# A helical minibinder for a primase C-terminal domain

A phenylalanine at the end of a helix marks this site, with a tryptophan and a patch of aliphatic side chains nearby and charged residues around the rim. The target is a primase alpha helix C-terminal domain-containing protein from Lactobacillaceae, possibly just one domain of it. Every structure and outcome here was computed, so statements about binding are predictions and not measurements.

Target sequence: MVTGTTQGNRNAWFAKMIGRLFATGAEPETVYELACSINERFIDQPLETKEVTTIYNSILKREMKRFERNSIRNSRIAG

Starting binder, 82 residues: DELEELYNAAKRLVERLERTPGDTPEVRFLKNLGRAILVLIKIIMEEEDEEDEEASEKRLRSLVRYLRAKMKEVEEALEALQ

This is the structural model for those sequences.
Amino acid sequence: MVTGTTQGNRNAWFAKMIGRLFATGAEPETVYELACSINERFIDQPLETKEVTTIYNSILKREMKRFERNSIRNSRIAG
Amino acid sequence: DELEELYNAAKRLVERLERTPGDTPEVRFLKNLGRAILVLIKIIMEEEDEEDEEASEKRLRSLVRYLRAKMKEVEEALEALQ
């Protein structure tokens, strides 16, 4: 068992892992596939796929906000 | 150790990917996928040190097989581009 405590701790671990994967620049679809594979193959008591998806979407939303901010900033500076 | 061997193989793959010229969508995708695989292996190594349970060997073996297959797919795709 990866965390060995509660479902909340597993969710936090997944969020951190997904965030680290997004930081590599990987495509959203790639991050999701890897997260699902970890849940299926590495986690002693896998989360439901719906829960993995919920965590993934939360982090994706955060990453999209960061991308939007950077795009706006780059447009104003890139001149 | 299978995990250490996987990590070293992933490092070599990423080094090869980083040396590949070009910024096409296909090359960018493979570079990013390789980096993600390497980071994932690092994360797994951090957890293995913490858990240190023999029951995790079966889970680790399944994951190592999956990641080796993924890395092979990346290598084959890269060769097809060169």

The starting binder used its second and third helices, and both touched that phenylalanine, target F42. Helix 2 ran past target W13, M17, R20 and T24, while helix 3 lay along target E33, S37, I38 and R41. A script chose the substitutions, always applying them to the best design so far. All substituted positions belong to the binder.

## Design 1: F29M/L63I/Y66F

Binder F29 rested on target E27, L63 sat against target I38, R41 and F42, and Y66 lay on target S37 and R41, hydrogen bonding to the serine. Predicted affinity increased, and all three substitutions were carried forward.

M29 only grazed E27, I63 kept the leucine's partners, and F66 kept its packing without the hydrogen bond. Branched isoleucine may fit the hydrophobic patch better, but its effect was not isolated.

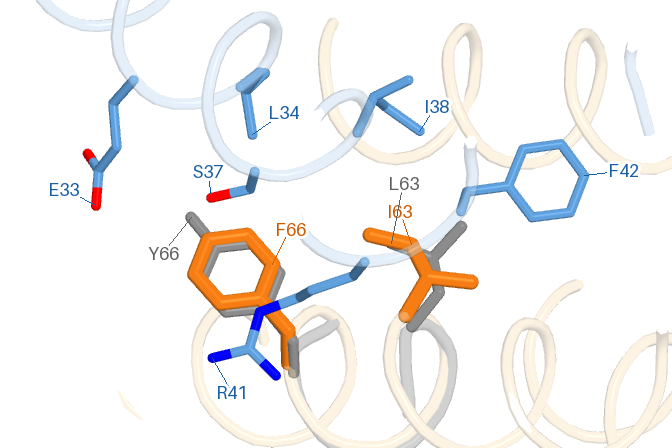
Y66F and L63I near target S37, I38, R41 and F42, with old side chains gray, new ones orange and target residues blue. Only one of the repeated predictions is pictured each time, with dashes for its possible hydrogen bonds; the text follows the consensus of the predictions, so the two can differ.

## Design 2: N32M/E47L

Binder N32 hydrogen bonded to the backbone of target G25. E47 hydrogen bonded to target W13 and touched it, along with M1 and F42. The pair caused a large decrease in predicted affinity.

M32 still touched G25, and L47 still touched W13 and F42, but neither side chain can replace those hydrogen bonds. Losing one or both probably explains the result.

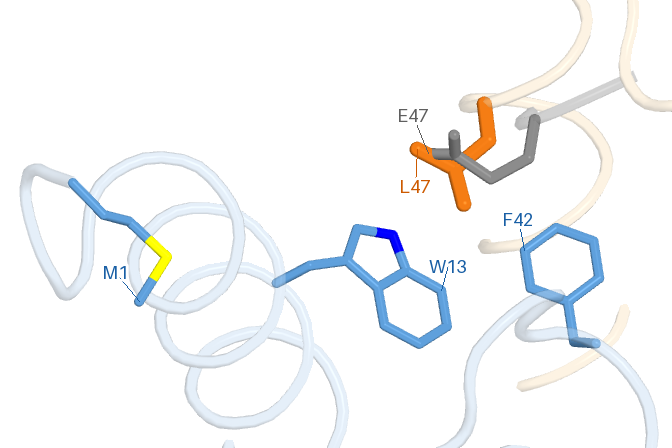
E47L beside target M1, W13 and F42.

## Design 3: R59N

Binder R59 formed a salt bridge with target D44, lay against D44 and F42, and hydrogen bonded to the F42 backbone. With asparagine, predicted affinity decreased.

N59 hydrogen bonded to target D44 and the backbone of target I43, but the charge pairing was gone. Binder I44 and E47 also came away from F42. A short, neutral side chain seems a poor replacement beside this acidic loop.

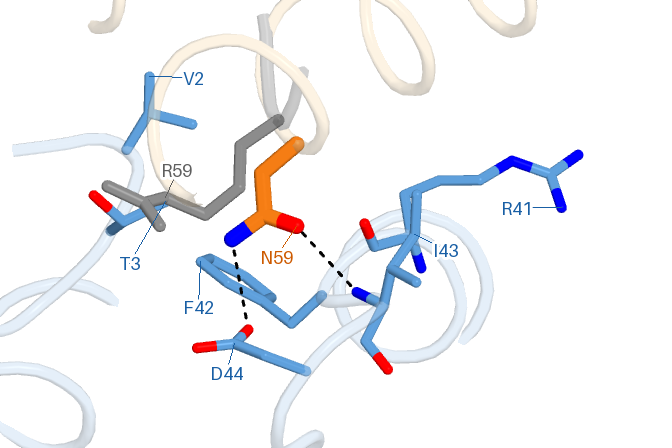
R59N near target F42, I43 and D44, with the old binder laid onto the new pose.

## Design 4: I44V/R59N/I63F

Binder I44 and I63 both touched target I38 and F42, I63 also reached target R41, and R59 paired with target D44. Predicted affinity decreased sharply.

V44 retained only F42, F63 only I38, and N59 lay on R41 and F42 with no bond to D44. The decrease exceeded that of R59N alone, suggesting that disturbed hydrophobic packing added to the cost.

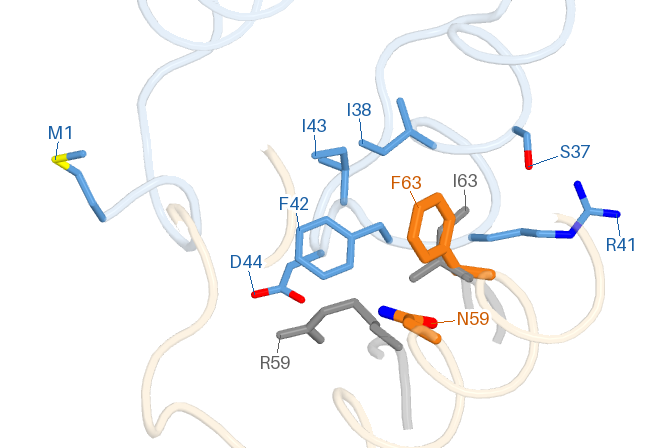
R59N and I63F among target I38, R41, F42 and D44.

## Design 5: L40I/E46S

Binder L40 nestled against target M17, L34 and I38, while E46 formed a salt bridge with target R20. The result was a decrease in predicted affinity.

I40 traded M17 for target L21, and S46 made no lasting contact. The missing salt bridge is a plausible cause, though the reshaped side chain at 40 may have contributed.

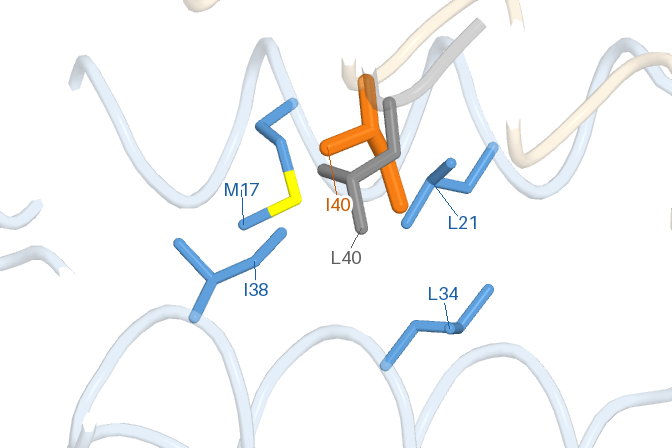
L40I facing target M17, L21, L34 and I38.

## Design 6: S62A/I63F

Binder S62 hydrogen bonded to target R41, and I63 lay against target I38, R41 and F42. Predicted affinity decreased by a wide margin.

A62, lacking a hydroxyl, hardly reached R41. F63 gained target S37 but lost F42, as it had in design 4. A rigid ring may fit poorly here, although the lost hydrogen bond could also be responsible.

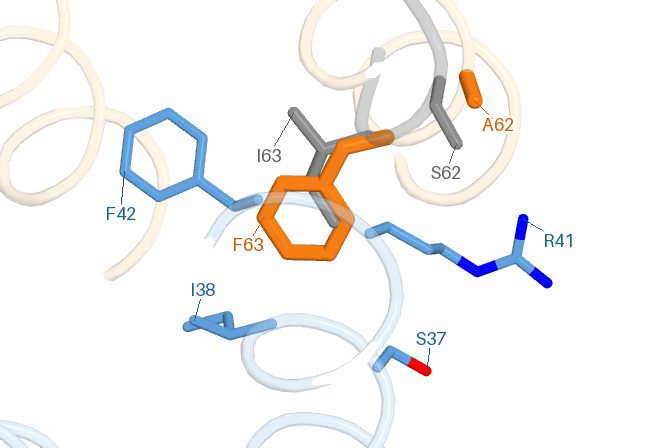
I63F and S62A beside target S37, I38, R41 and F42.

## Design 7: L40A

Binder L40, in the middle of helix 2, contacted target M17, L34 and I38. Alanine increased predicted affinity, and this became the best design so far.

A40 only brushed target L21 and I38, yet other contacts appeared. Binder A36 met target T24, V39 reached target L21, and the S62 backbone hydrogen bonded to target R41, although binder I44 lost I38. Removing bulk probably let the helices settle more snugly. A side chain that touches several hydrophobic residues can still be too large for its place.

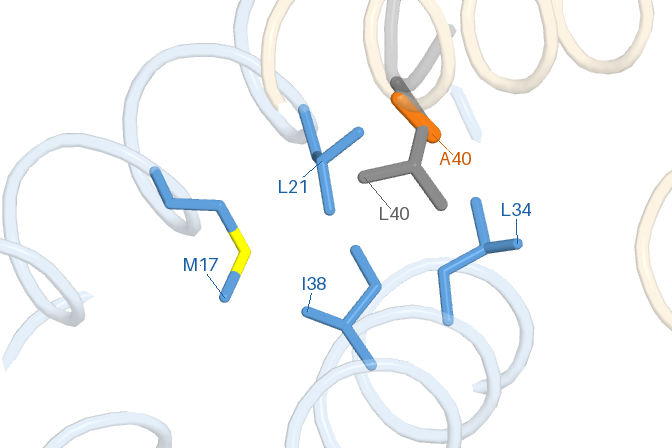
L40A opposite target M17, L21, L34 and I38.

## Design 8: I43T/S62D

Binder I43 lay across target W13, M17 and R20, and S62 held target R41 through side-chain and backbone hydrogen bonds. Predicted affinity decreased.

T43 kept W13 and M17 and hydrogen bonded to R20. D62 touched R41 but lost the hydrogen bonds and formed no salt bridge, despite its opposite charge. Either that loss or the less hydrophobic side chain at 43 could account for the decrease.

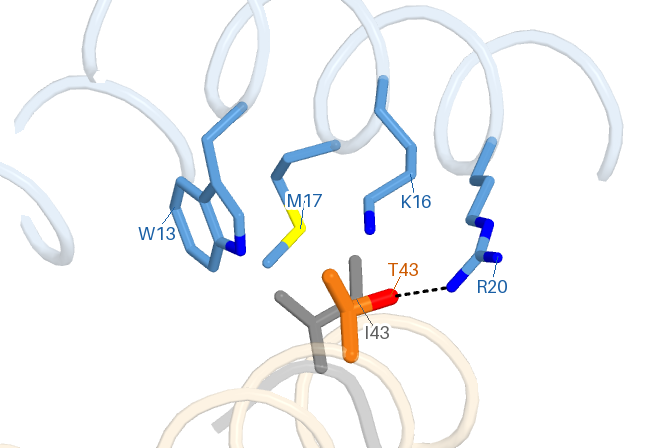
I43T next to target W13, M17 and R20.

## Design 9: N32Q/A36V/K42P

Binder N32 bonded to the target G25 backbone, A36 sat against target T24, and K42 grazed target R20. A steep decrease in predicted affinity followed.

The complex could not be modelled reliably, so the new contacts are unknown. Proline lacks the backbone NH that a helix needs and may have distorted helix 2. The larger residues at 32 and 36 could also have crowded the target.

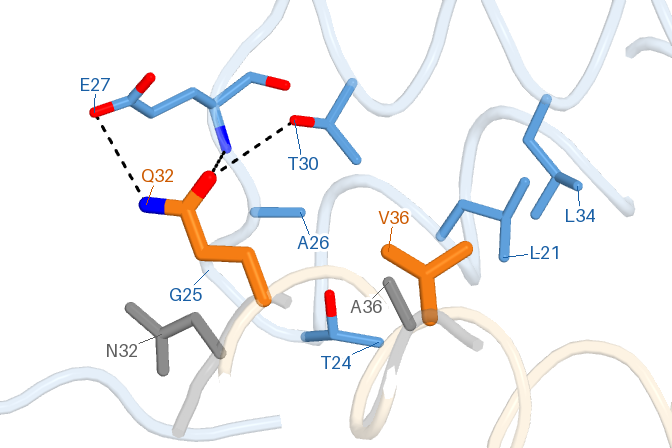
N32Q and A36V near target L21, T24 and G25.

## Design 10: S56N/I63T

Binder S56, in a loop, had no persistent target contact, whereas I63 spanned target S37, I38, R41 and F42. Predicted affinity decreased greatly.

N56 stayed clear of the target, and T63 retained only F42. Threonine is branched like isoleucine but smaller and polar, so an underfilled hydrophobic patch is the likelier explanation.

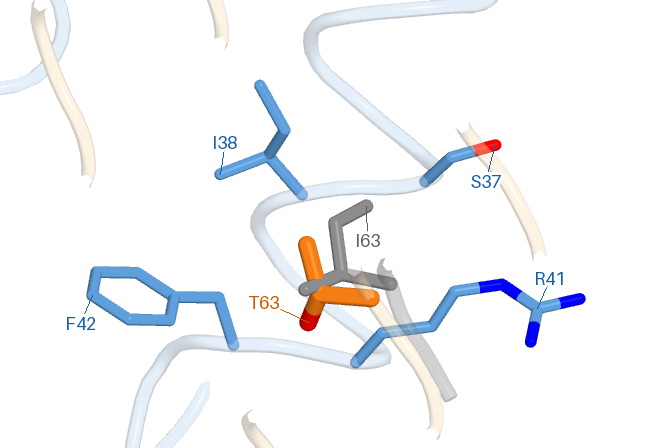
I63T against target S37, I38, R41 and F42.

## Design 11: E47I/R59V/F66T

Binder E47 hydrogen bonded to target W13, R59 paired with target D44, and F66 covered target E33, S37 and R41. Together, the substitutions decreased predicted affinity substantially.

I47 and V59 both touched target F42 but lost those polar links. T66 exchanged the ring's broad packing for a hydrogen bond to R41, which binder S62 no longer contacted. Any of these losses may have mattered.

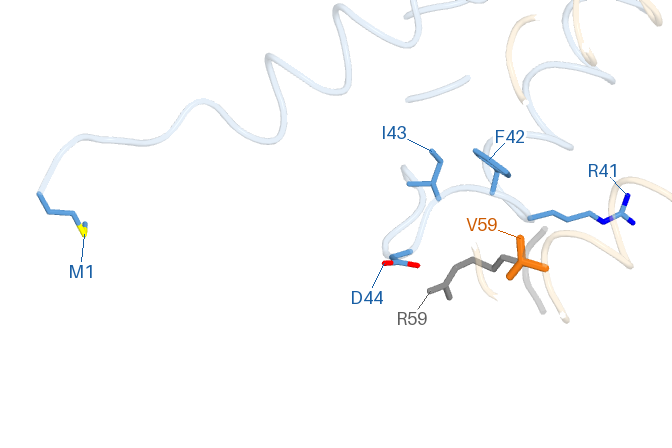
R59V near target R41, F42 and D44.

## Design 12: I44Q/R59I

Binder I44 and R59 both touched target F42, and R59 made its salt bridge to target D44. Predicted affinity showed a large decrease.

No dependable binding arrangement emerged. Putting a polar amide by the aromatic ring and a hydrocarbon by the aspartate presumably mismatched both surfaces.

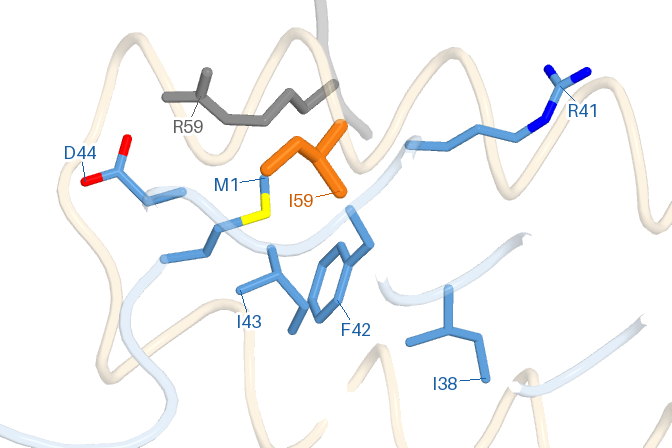
R59I near target F42 and D44, with the variant laid onto the earlier design's pose.

## Design 13: R35N/I63M

Binder R35 leaned on target T24, and I63 contacted target S37, I38, R41 and F42. This combination decreased predicted affinity.

The shorter N35 scarcely reached T24. M63 lost F42, and neighboring S62 loosened its hold on R41. Flexible methionine may seat helix 3 less well than isoleucine, though R35N could share the cost.

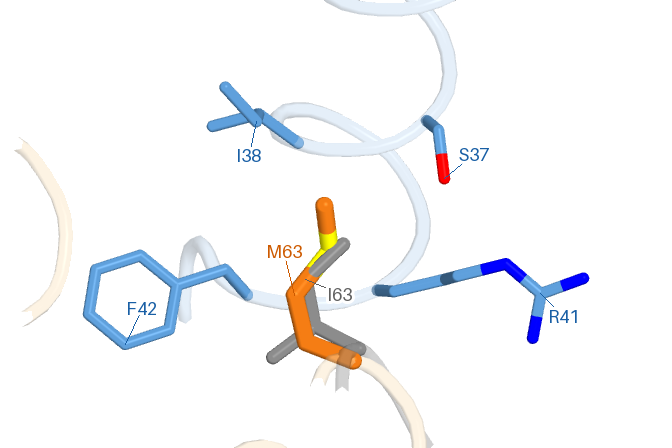
I63M alongside target S37, I38, R41 and F42.

## Design 14: D49Y/R59M/K70R

Binder D49 had no regular partner on the target, while R59 and K70 formed salt bridges with target D44 and E33, respectively. Predicted affinity decreased markedly.

Y49 found target M1, and R70 preserved the bridge to E33. M59 spread over target M1, F42, I43 and D44 but carried no charge. As with the other replacements at 59, the lost pairing with D44 is a likely contributor that extra packing did not offset.

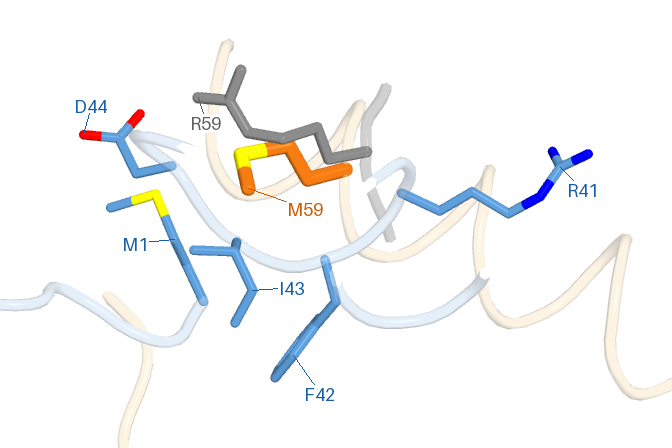
R59M among target M1, F42, I43 and D44.

## Design 15: L33Y/K70M

Binder L33 lightly touched target T30, and K70 paired with target E33. There was a major decrease in predicted affinity.

The binder's placement was too uncertain to assign contacts. Methionine cannot form the salt bridge, and tyrosine may be too bulky beside T30, but these explanations cannot be separated.

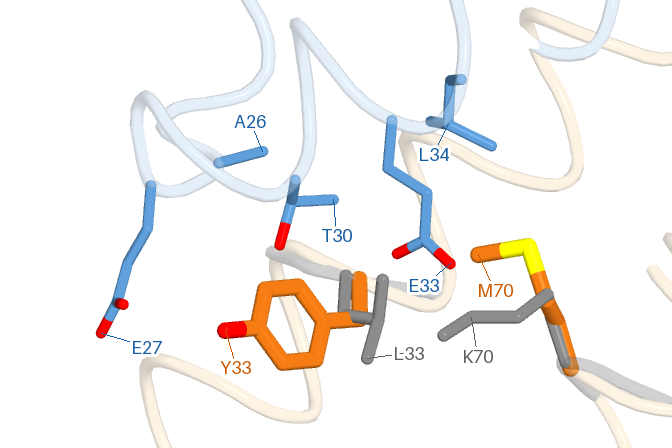
L33Y and K70M near target T30 and E33, with the variant laid onto the earlier design's pose.

## Design 16: D49V/F66K

Binder D49 made no sustained contact, and F66 lay over target E33, S37 and R41. Predicted affinity decreased heavily.

V49 touched target I43, and K66 formed a salt bridge with target E40. However, the ring's packing disappeared, as did the hydrogen bonds from binder S62 to R41. The new charge pair apparently could not replace a flat aromatic surface.

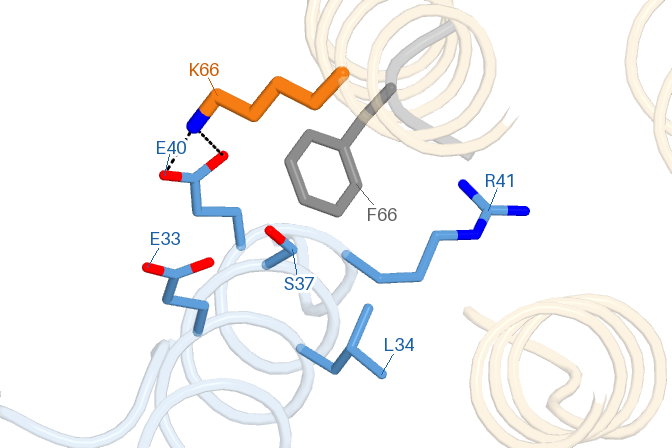
F66K near target E33, S37, E40 and R41.

## Design 17: R35K/I44V/L67S

Binder R35 contacted target T24, I44 contacted target F42, and L67 just reached target L34. The decrease in predicted affinity was large.

The model gave no trustworthy arrangement, leaving no contacts to explain this. Trimming the hydrophobic residues at 44 and 67 might have weakened the interface or the binder's own helical packing.

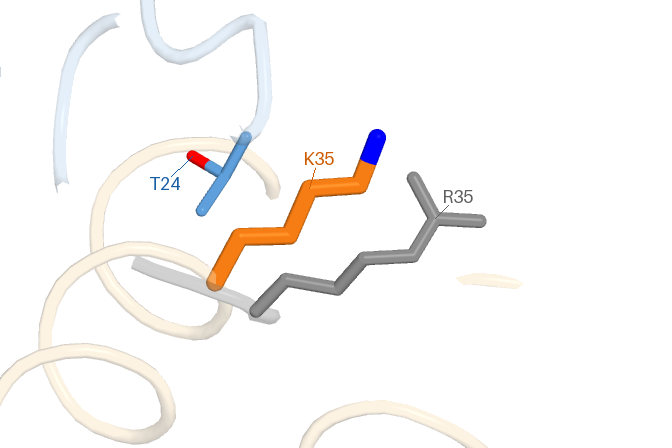
R35K beside target T24.

## Design 18: F66Y

Binder F66 rested on target E33, S37 and R41. With the original tyrosine restored, predicted affinity was essentially unchanged, and phenylalanine stayed.

Y66 kept the same packing and added hydrogen bonds to E33 and S37. Such bonds may only repay the cost of taking a hydroxyl out of water. The ring seems to be what counts, which also suggests that Y66F contributed little to design 1.

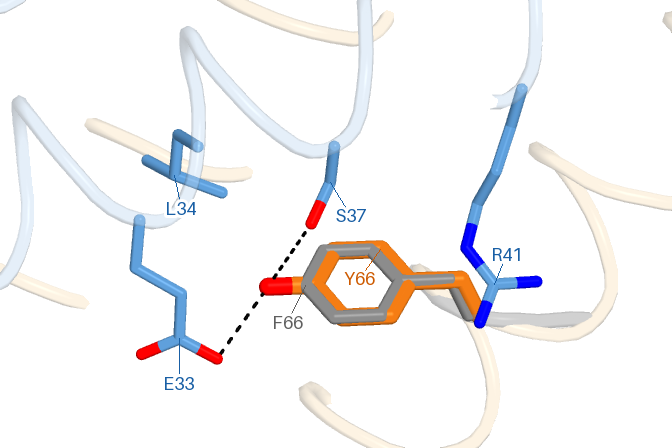
F66Y over target E33, S37 and R41.

## Design 19: L33K/E54K

Binder L33 made slight contact with target T30, and E54, in a loop, had no stable target partner. Predicted affinity increased, and both substitutions were kept.

K33 settled against T30, while K54 only skimmed target D44. Binder E48 and A55 gained contact with target F42, and R59 left that ring and hydrogen bonded to the target E40 backbone. Neither lysine formed a salt bridge, but added positive charge may suit the acidic residues around the site. Their individual effects remain unknown.

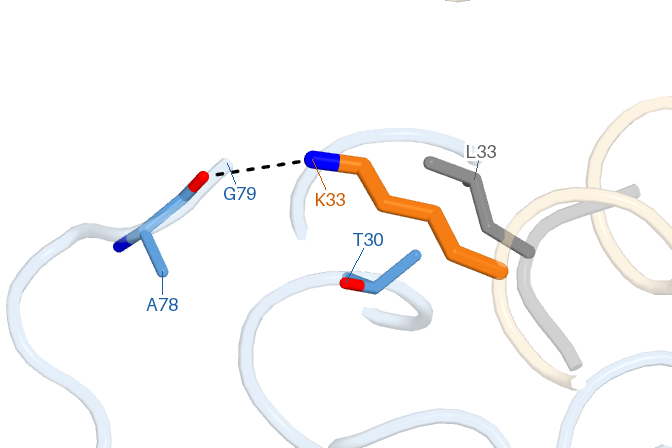
L33K beside target T30.

## The resulting binder

Design 19 was the best overall, carrying F29M/L33K/L40A/E54K/L63I/Y66F. Its predicted affinity was far higher than that of the starting binder, and its interface was modelled with confidence.

Final sequence: DELEELYNAAKRLVERLERTPGDTPEVRMLKNKGRAILVAIKIIMEEEDEEDEKASEKRLRSIVRFLRAKMKEVEEALEALQ

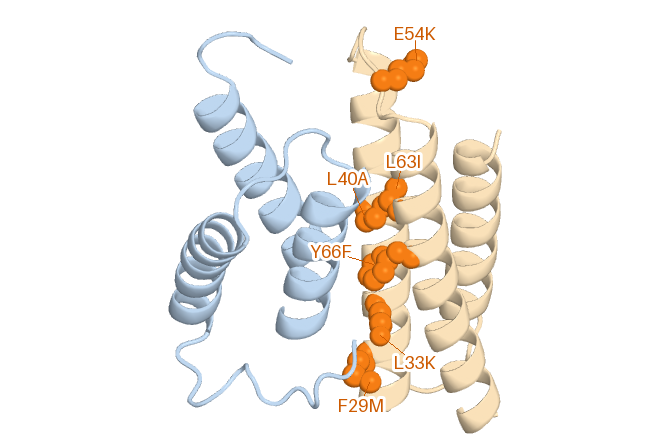
The final complex, with the target pale blue, the binder pale orange and side chains that differ from the start as orange spheres.

## What this target wants from a binder

The predictions favor a hydrophobic center without excess bulk. On the binder, that means isoleucine at 63 against target I38 and F42, isoleucines at 43 and 44 by target W13 and F42, and a small alanine at 40. Position 66 suits either phenylalanine or tyrosine, lying over target S37 and R41.

Around that center, they favor matched polar partners. Binder R59 pairs with target D44, E46 with R20, and K70 with E33, while binder E47, S62 and N32 hydrogen bond to target W13, R41 and the G25 backbone, respectively. Lysines at binder 33 and 54 were favored as a pair. The evidence is firmest at 40, 59 and 66, where substitutions were tried alone.

The predictions argue against neutral residues at 59, aromatic or small polar residues at 63, losing the ring at 66, and proline within helix 2. They also discourage trading the rim's hydrogen bonds and salt bridges for hydrophobic contact alone.